Mutation series on a nanobody against a Sphingomonas toxin

The target was a toxin from Sphingomonas, with this sequence: MRLELSREAQADLDDIRDYSVAQFGVPRAIAYLDAVEQAFRRVLDFPEIGAVRPELAGVRSLGCQQHRLFYTVDGETIRIVRILHKAMDVEQWL

The starting nanobody, numbered sequentially along its chain, was: QVQLVESGGGLVQAEGSLRLSCLVSGDSSDAYLMGWYRQAPGKQREFVARIWRLGITDYADSVRGRFTISKDNSKKTLYLQMGSLQPEDTAVYYCRLDSVPDYWGQGTQVTVSS

Computed backbone of the complex, before any changes:
């Protein structure tokens, strides 16, 4: 399985880093981003681990700390579409 | 405090290969992501490849299968192995370190002749 990160998901990661640094400092921000990368590994190892999102054709979601990873599986490619805070309205940001 | 120095660029014929290197100096312990970007004249800088702290990699569609990103933490060096080069790969290639703050290298020119 191969990973692709959308442009929007890249921006989501930048926002997560900036927020985490501001609120919790650098060491905890890096640990949070490591946990996100570990969640990427889990999806690569088990592409069907995320809950199906029927309202979003082909999209699955997986919880990671205070965020959800939204991803698609197309052949051997996992595409991370968004990484949104659990409090966000999915229909507005996807 | 952190400096990134690219090397390995140059002129190469189409279908040729190059290996870019990026030497990281200073304290890079806060880096969580490293990558390569490129900019052709008159175009915006675009993503090429990246490698996360724990080793996951990602590539632009245009280079997937032809380029390989890797790192050697003991040498503090990021690599981009470029194969099957085409004239459209001609650009200045930049190393980037996603850290706090982010850092960019000066760039190294890659020119692919047809």
């Amino acid at each position: 399985m191969r990973l692709e990160l959308s442009r929007e998901a890249q921006a989501d990661l930048d926002d997560i880093r900036d927020y985490s640094v501001a609120q919790f400092g650098v060491p905890r921000a890096i640990a949070y981003l490591d946990a996100v990368e570990q969640a990427f590994r889990r999806v690569l190892d088990f592409p069907e681990i995320g809950a199906v999102r029927p309202e979003l054709a082909g999209v699955r979601s997986l919880g990671c700390q205070q965020h959800r990873l939204f991803y698609t599986v197309d052949g051997e490619t996992i595409r991370i579409v968004r990484i949104l805070h659990k409090a966000m309205d999915v229909e507005q940001w996807l | 405090q952190v400096q990134l120095v690219e090397s390995g660029g140059g002129l190469v014929q189409a279908e040729g290969s190059l290996r870019l290197s990026c030497l990281v100096s200073g304290d890079s312990s806060d880096a969580y992501l490293m990558g390569w970007y490129r900019q052709a004249p008159g175009k915006q800088r675009e993503f090429v490849a990246r490698i996360w702290r724990l080793g996951i990699t990602d590539y632009a569609d245009s280079v997937r299968g032809r380029f390989t990103i890797s790192k050697d933490n003991s040498k503090k060096t990021l690599y981009l192995q470029m194969g099957s080069l085409q004239p459209e790969d001609t650009a200045v290639y930049y190393c980037r370190l996603d850290s706090v703050p982010d850092y960019w290298g000066q760039g190294t020119q890659v020119t692919v002749s047809s």

All structures and binding effects described here were predicted by computation, and none was measured.

The first variant was G55Y+S99T. Binder G55 in CDR2 and S99 in CDR3 made backbone hydrogen bonds to target E37 and R17, respectively. The modelled interface deteriorated, and the starting design was kept. Y55 and T99 made the same bonds and added nothing, so the contacts did not explain the loss.

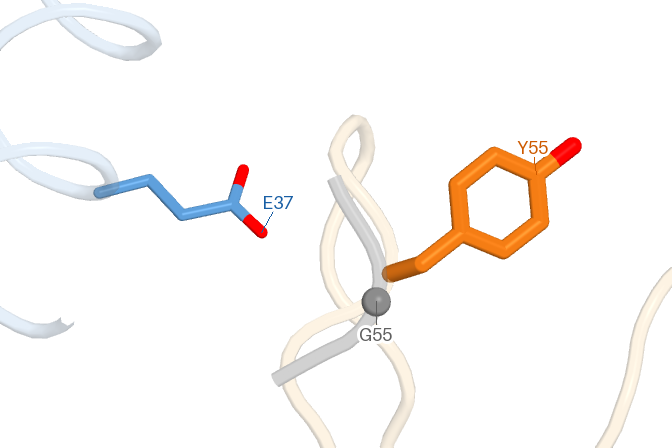
G55Y beside target E37, with the old side chain in gray, the new one in orange and target residues in blue. These views use one predicted model apiece and draw its polar contacts as dashes; the description keeps to bonds found in a majority of the models.

W52H+L54N changed two CDR2 residues. W52 lay against target L5, L13, E37 and F40, while L54 touched target D34, E37 and Q38 and made a backbone hydrogen bond to E37. The modelled interface deteriorated sharply. The binder could no longer be placed reliably, probably because polar side chains had replaced hydrophobic ones, though neither mutation could be blamed alone.

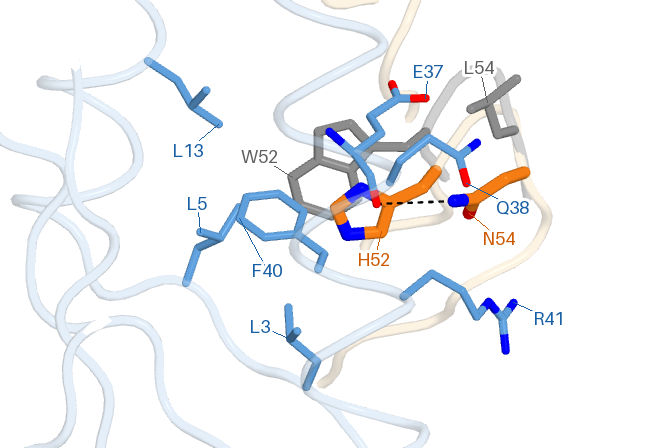
W52H+L54N with target L5, L13, E37, Q38 and F40.

In R50F+D58E, the original R50 rested on target L5 and hydrogen-bonded to Q10, and D58 touched target E4 and bonded to the L5 backbone. The modelled interface was essentially unchanged, and the pair was not adopted. F50 only grazed Q10, while E58 kept the backbone bond and touched target L3. Either the arginine contacts were dispensable or the two mutations offset each other.

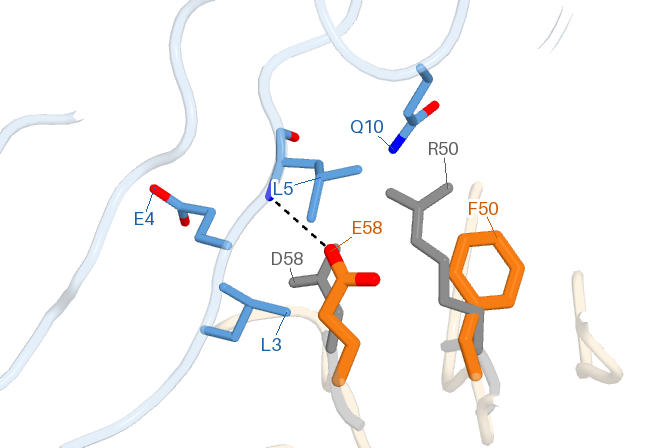
R50F+D58E with target L3, E4, L5 and Q10.

R53K replaced a CDR2 arginine that touched target I30, formed a salt bridge with D34 and made a backbone hydrogen bond to E37. The modelled interface improved, and this became the best design so far. K53 kept both polar interactions and lay against D34 instead of I30. The slimmer cation may have fitted better beside that aspartate, but the contacts gave no clear reason, since binder G55 and I56 lost their backbone bonds to E37.

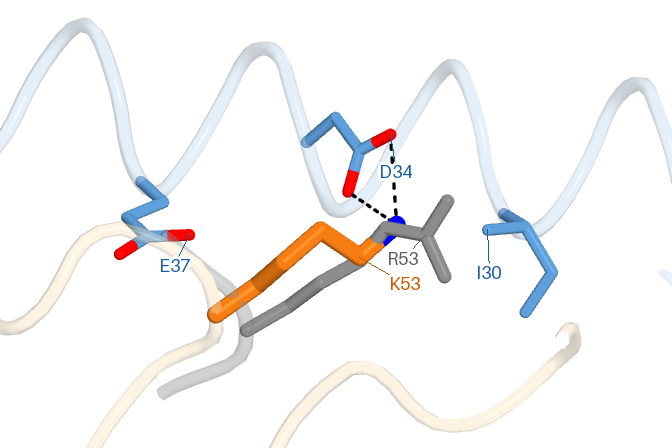
R53K with target I30, D34 and E37.

I56A+V100I was built on the R53K design. I56 in CDR2 sat among target L3, F40, R41 and L44, and V100 in CDR3 touched target R17, V21 and V26. A large deterioration of the modelled interface followed. A56 scarcely reached target E37 and R41. I100 kept the valine's contacts and added target I30, while binder D30 left V26. Emptying the hydrophobic site at 56 seemed the likelier cause, although it was not isolated.

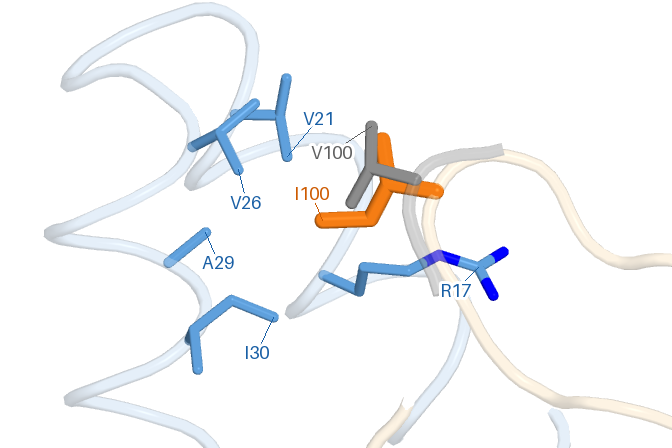
V100I with target R17, V21, V26, A29 and I30.

R50K+I56T altered the arginine that met target L5 and Q10 and the isoleucine that met target L3, F40, R41 and L44. The modelled interface deteriorated. K50 retained only the Q10 hydrogen bond. T56 touched L3 and hydrogen-bonded to target E37 and R41, but lost F40 and L44. The new polar bonds apparently did not repay the nonpolar contact lost at the two positions.

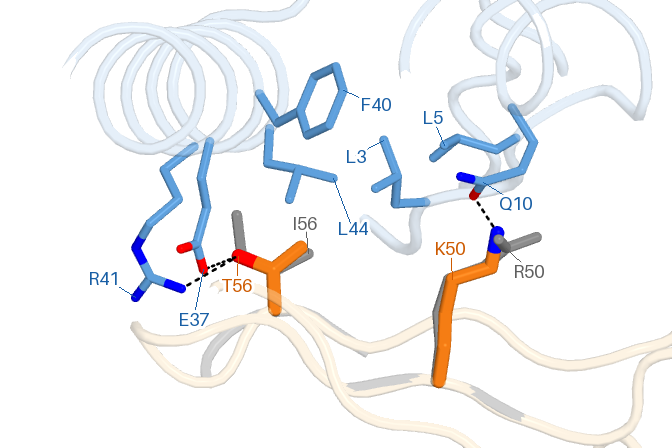
R50K+I56T with target L3, L5, Q10, E37, F40, R41 and L44.

Next came D58N+V100Y. D58 touched target E4 and bonded to the L5 backbone, and V100 lay on target R17, V21 and V26. Relative to the best design so far, the modelled interface deteriorated. N58 bonded to the target L3 backbone instead, and Y100 touched only V21. Binder R50 and I56 also lost their packing against L5 and L3, respectively. A shifted hold on the target strand, a poorly fitting ring, or both could have been responsible.

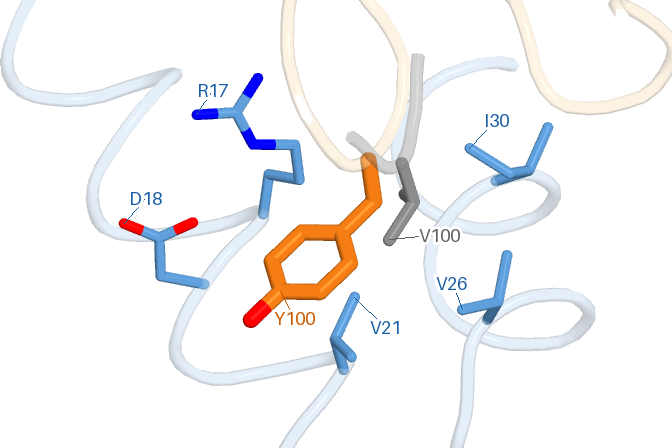
V100Y with target R17, D18, V21, V26 and I30.

I56K changed only the isoleucine lying among target L3, F40, R41 and L44. The modelled interface deteriorated severely, and no dependable binding arrangement emerged. Lysine would have brought a positive charge into a largely hydrophobic patch next to R41, which probably made it a poor match.

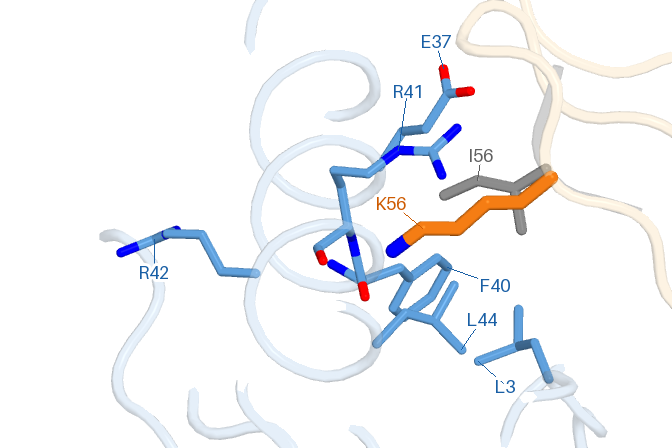
I56K laid onto the earlier design's pose, with target L3, E37, F40, R41 and L44.

R50Y+D58I replaced the binder residues that hydrogen-bonded to target Q10 and the L5 backbone, respectively. The modelled interface deteriorated greatly, leaving the binder's position uncertain. An aromatic residue at 50 had been tolerated alongside E58, so suspicion fell on I58, whose side chain could not accept a hydrogen bond. A contribution from tyrosine was not excluded.

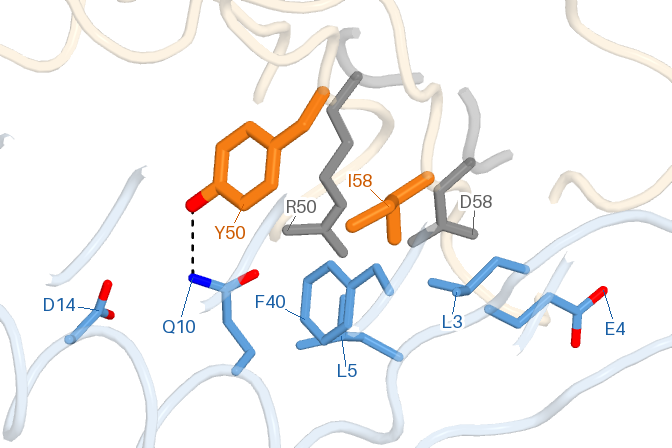
R50Y+D58I with target L3, E4, L5 and Q10.

W52R exchanged the tryptophan that, in the best design so far, rested on target L13, E37 and F40. The modelled interface deteriorated markedly. R52 touched target L5, E37 and F40, hydrogen-bonded to Q10 and formed a salt bridge with E37, but it lost L13, and binder K53 lost its backbone bond to E37. The site appeared to value a ring against its hydrophobic residues above extra polar bonds.

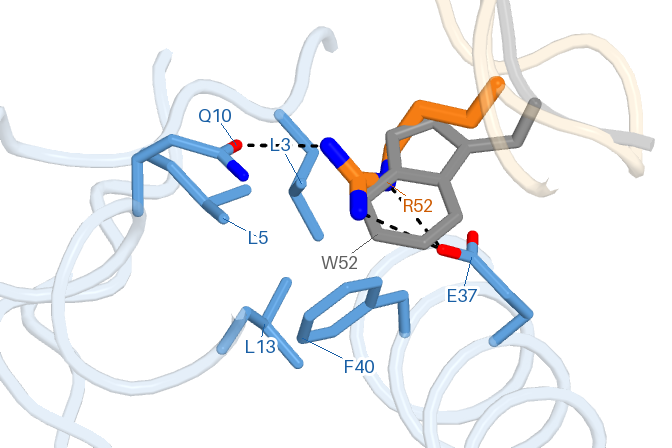
W52R with target L5, Q10, L13, E37 and F40.

W52F+D98E changed the same tryptophan, on target L13, E37 and F40, together with a CDR3 aspartate close to the like-charged target D14. The modelled interface improved, and both mutations were carried forward with R53K. F52 kept the tryptophan's partners, and E98 gained a hydrogen bond to target Q10 while remaining near D14. A neater fit of the smaller ring or the longer reach of glutamate could have supplied the gain.

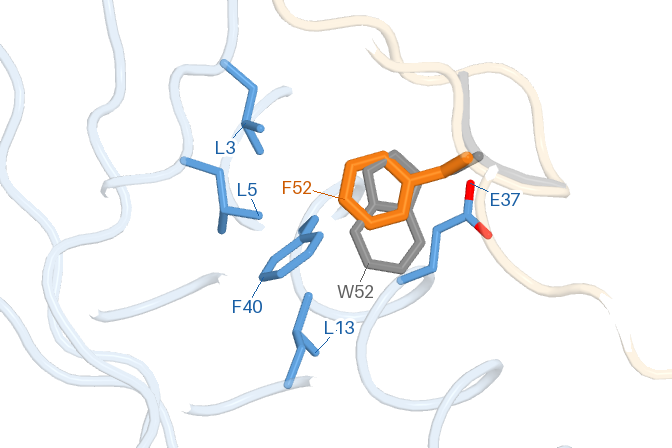
W52F with target L3, L5, L13, E37 and F40.

D30W+L54Y followed. D30 in CDR1 touched target V26 and I30, and L54 touched target E37 and Q38, with a backbone hydrogen bond to E37. This pair improved the modelled interface and joined the best design so far. W30 covered V26, P27 and I30 of the target, and binder Y32 gained contact with I30. Y54 lay against target D34 and E37 and kept the backbone bond. An indole plausibly suited the nonpolar patch better than a carboxylate, but the share of each mutation was unknown.

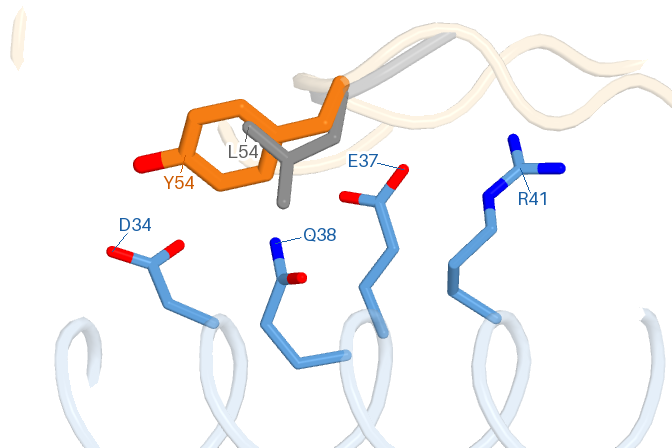
L54Y with target D34, E37, Q38 and R41.

Y32E replaced a CDR1 tyrosine that hydrogen-bonded to target R17 and lay across target R17, I30 and L33. The modelled interface deteriorated steeply. E32 kept only the L33 contact and sat near the negative target D14. Binder W30 and V100 lost target P27 and V26, respectively. Removing the ring probably loosened this region, and charge repulsion may have added to the cost.

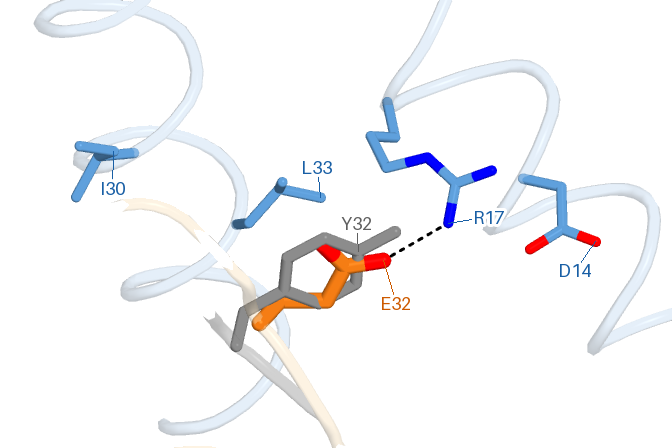
Y32E with target D14, R17, I30 and L33.

In F52W+I56L, the outgoing F52 touched target L13, E37 and F40, and I56 touched target L3, F40, R41 and L44. The result was a strong deterioration of the modelled interface. W52 kept the same partners, while L56 traded L3 for E37. Binder D58 also lost L3, and K53 lost its backbone bond to E37. Both mutated residues bordered F40, so a larger ring beside a differently branched chain may have disturbed their joint fit.

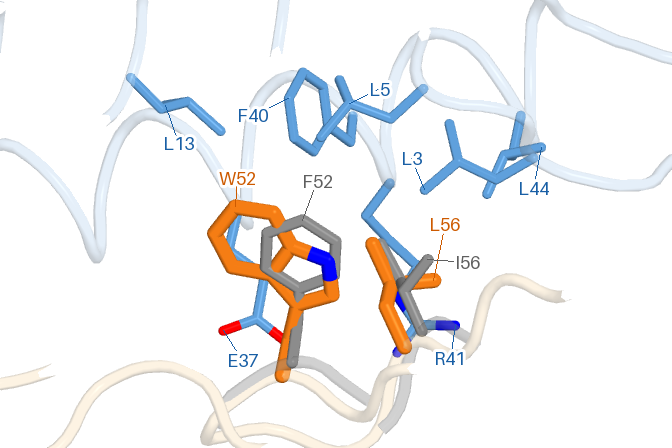
F52W+I56L with target L3, L13, E37, F40, R41 and L44.

F52I put a branched aliphatic residue where phenylalanine met target L13, E37 and F40. The modelled interface deteriorated heavily, and the prediction did not settle on a trustworthy complex. Hydrophobicity alone seemed insufficient here without the reach and flat face of a ring.

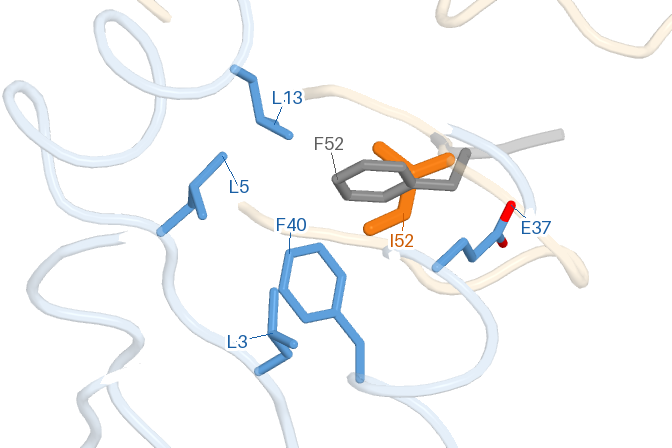
F52I laid onto the earlier design's pose, with target L13, E37 and F40.

L33Y+S99G changed binder L33 in CDR1, which only brushed target Q10, and S99, which by then only brushed target R17. The modelled interface deteriorated substantially. Y33 made marginal contact with target Q10, L13 and D14, and G99 made a backbone hydrogen bond to R17. Some contacts appeared elsewhere, including a salt bridge from binder E98 to R17, but binder Y32 lost its R17 hydrogen bond and its contact with target I30, and W30 left target P27. Added bulk at 33 or flexibility at 99 may have displaced CDR1.

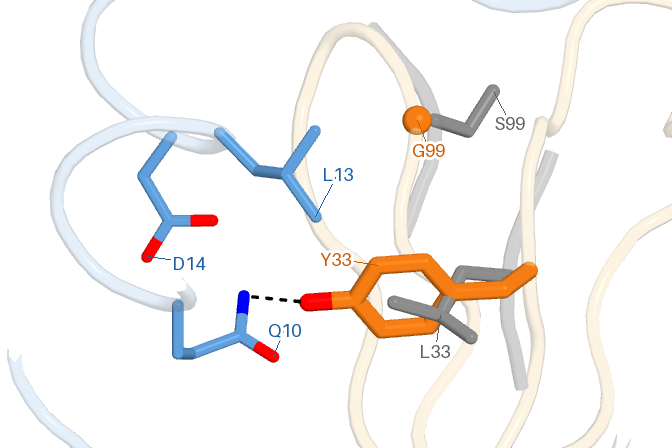
L33Y+S99G with target Q10, L13 and D14.

F52G removed the side chain that lay on target L13, E37 and F40. The modelled interface deteriorated drastically, with no reliable placement of the binder. Glycine presumably left that hydrophobic surface uncovered and may also have loosened CDR2.

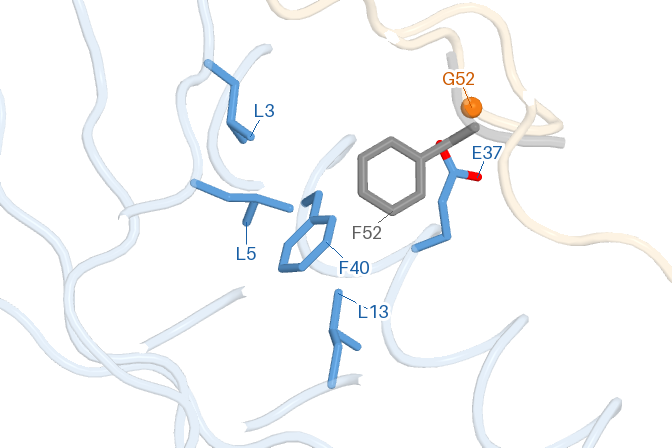
F52G with target L3, L5, L13, E37 and F40.

Y32Q placed a neutral amide where tyrosine touched target R17, I30 and L33 and hydrogen-bonded to R17. The modelled interface deteriorated. Q32 kept only L33, and binder W30 and V100 again lost target P27 and V26. New bonds from binder Y54 to target D34 and from binder E98 to R17 did not compensate. The loss was smaller than with glutamate, consistent with one cost for removing the ring and another for adding negative charge near target D14.

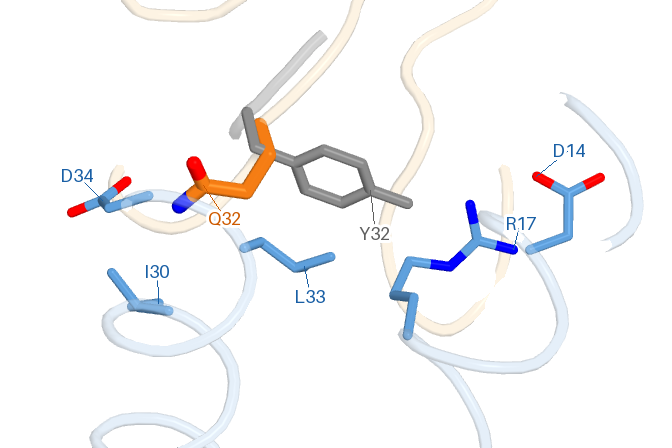
Y32Q with target D14, R17, I30, L33 and D34.

F52N substituted a small polar residue for the ring against target L13, E37 and F40. The modelled interface deteriorated sharply, and the binding geometry became uncertain. Asparagine was probably both too short and too polar for this site.

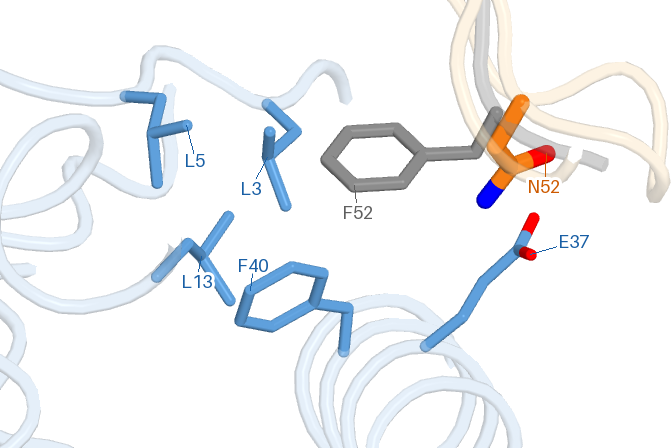
F52N laid onto the earlier design's pose, with target L13, E37 and F40.

The best design overall carried D30W+W52F+R53K+L54Y+D98E. Its modelled interface was greatly improved over the start and was predicted with confidence. Its sequence was: QVQLVESGGGLVQAEGSLRLSCLVSGDSSWAYLMGWYRQAPGKQREFVARIFKYGITDYADSVRGRFTISKDNSKKTLYLQMGSLQPEDTAVYYCRLESVPDYWGQGTQVTVSS

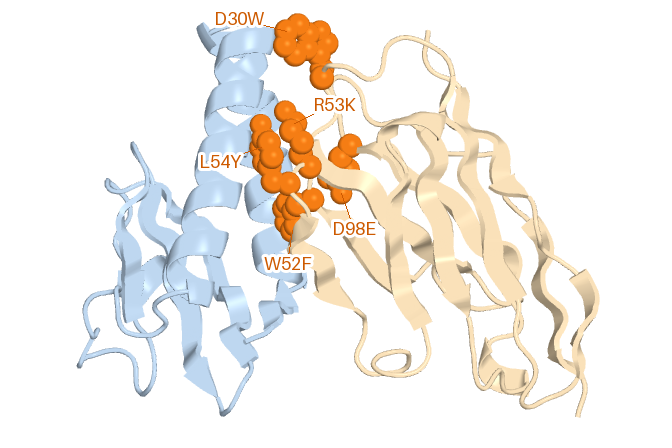
The whole final complex, with the target in pale blue, the binder in pale orange and the side chains that differ from the start as orange spheres.

Taken together, the predictions favored an interface carried by binder positions 52, 56 and 32. Position 52 called for a hydrophobic aromatic ring against target L13, E37 and F40, with phenylalanine in the best design and tryptophan serving in earlier ones. Position 56 did best with isoleucine among target L3, F40, R41 and L44. Position 32 favored tyrosine, which both covered target I30 and L33 and hydrogen-bonded to R17.

Around this core, the predictions preferred lysine to arginine at binder position 53, beside target D34. They also favored W30 on the target's V26, P27 and I30 patch, Y54 against target D34 and E37, and E98 within reach of target Q10, although these were tested only in pairs. Paired evidence likewise supported keeping an acidic residue at 58 to bond with the target L5 backbone.

The predictions disfavored small, aliphatic or charged residues at binder position 52, lysine at 56, and glutamine or especially glutamate at 32. Variants with alanine, threonine or leucine at 56, or tyrosine at 33, 55 or 100, also fared worse, each in the company of another mutation. Extra hydrogen bonds and salt bridges did not rescue predicted binding when the core hydrophobic contacts were lost.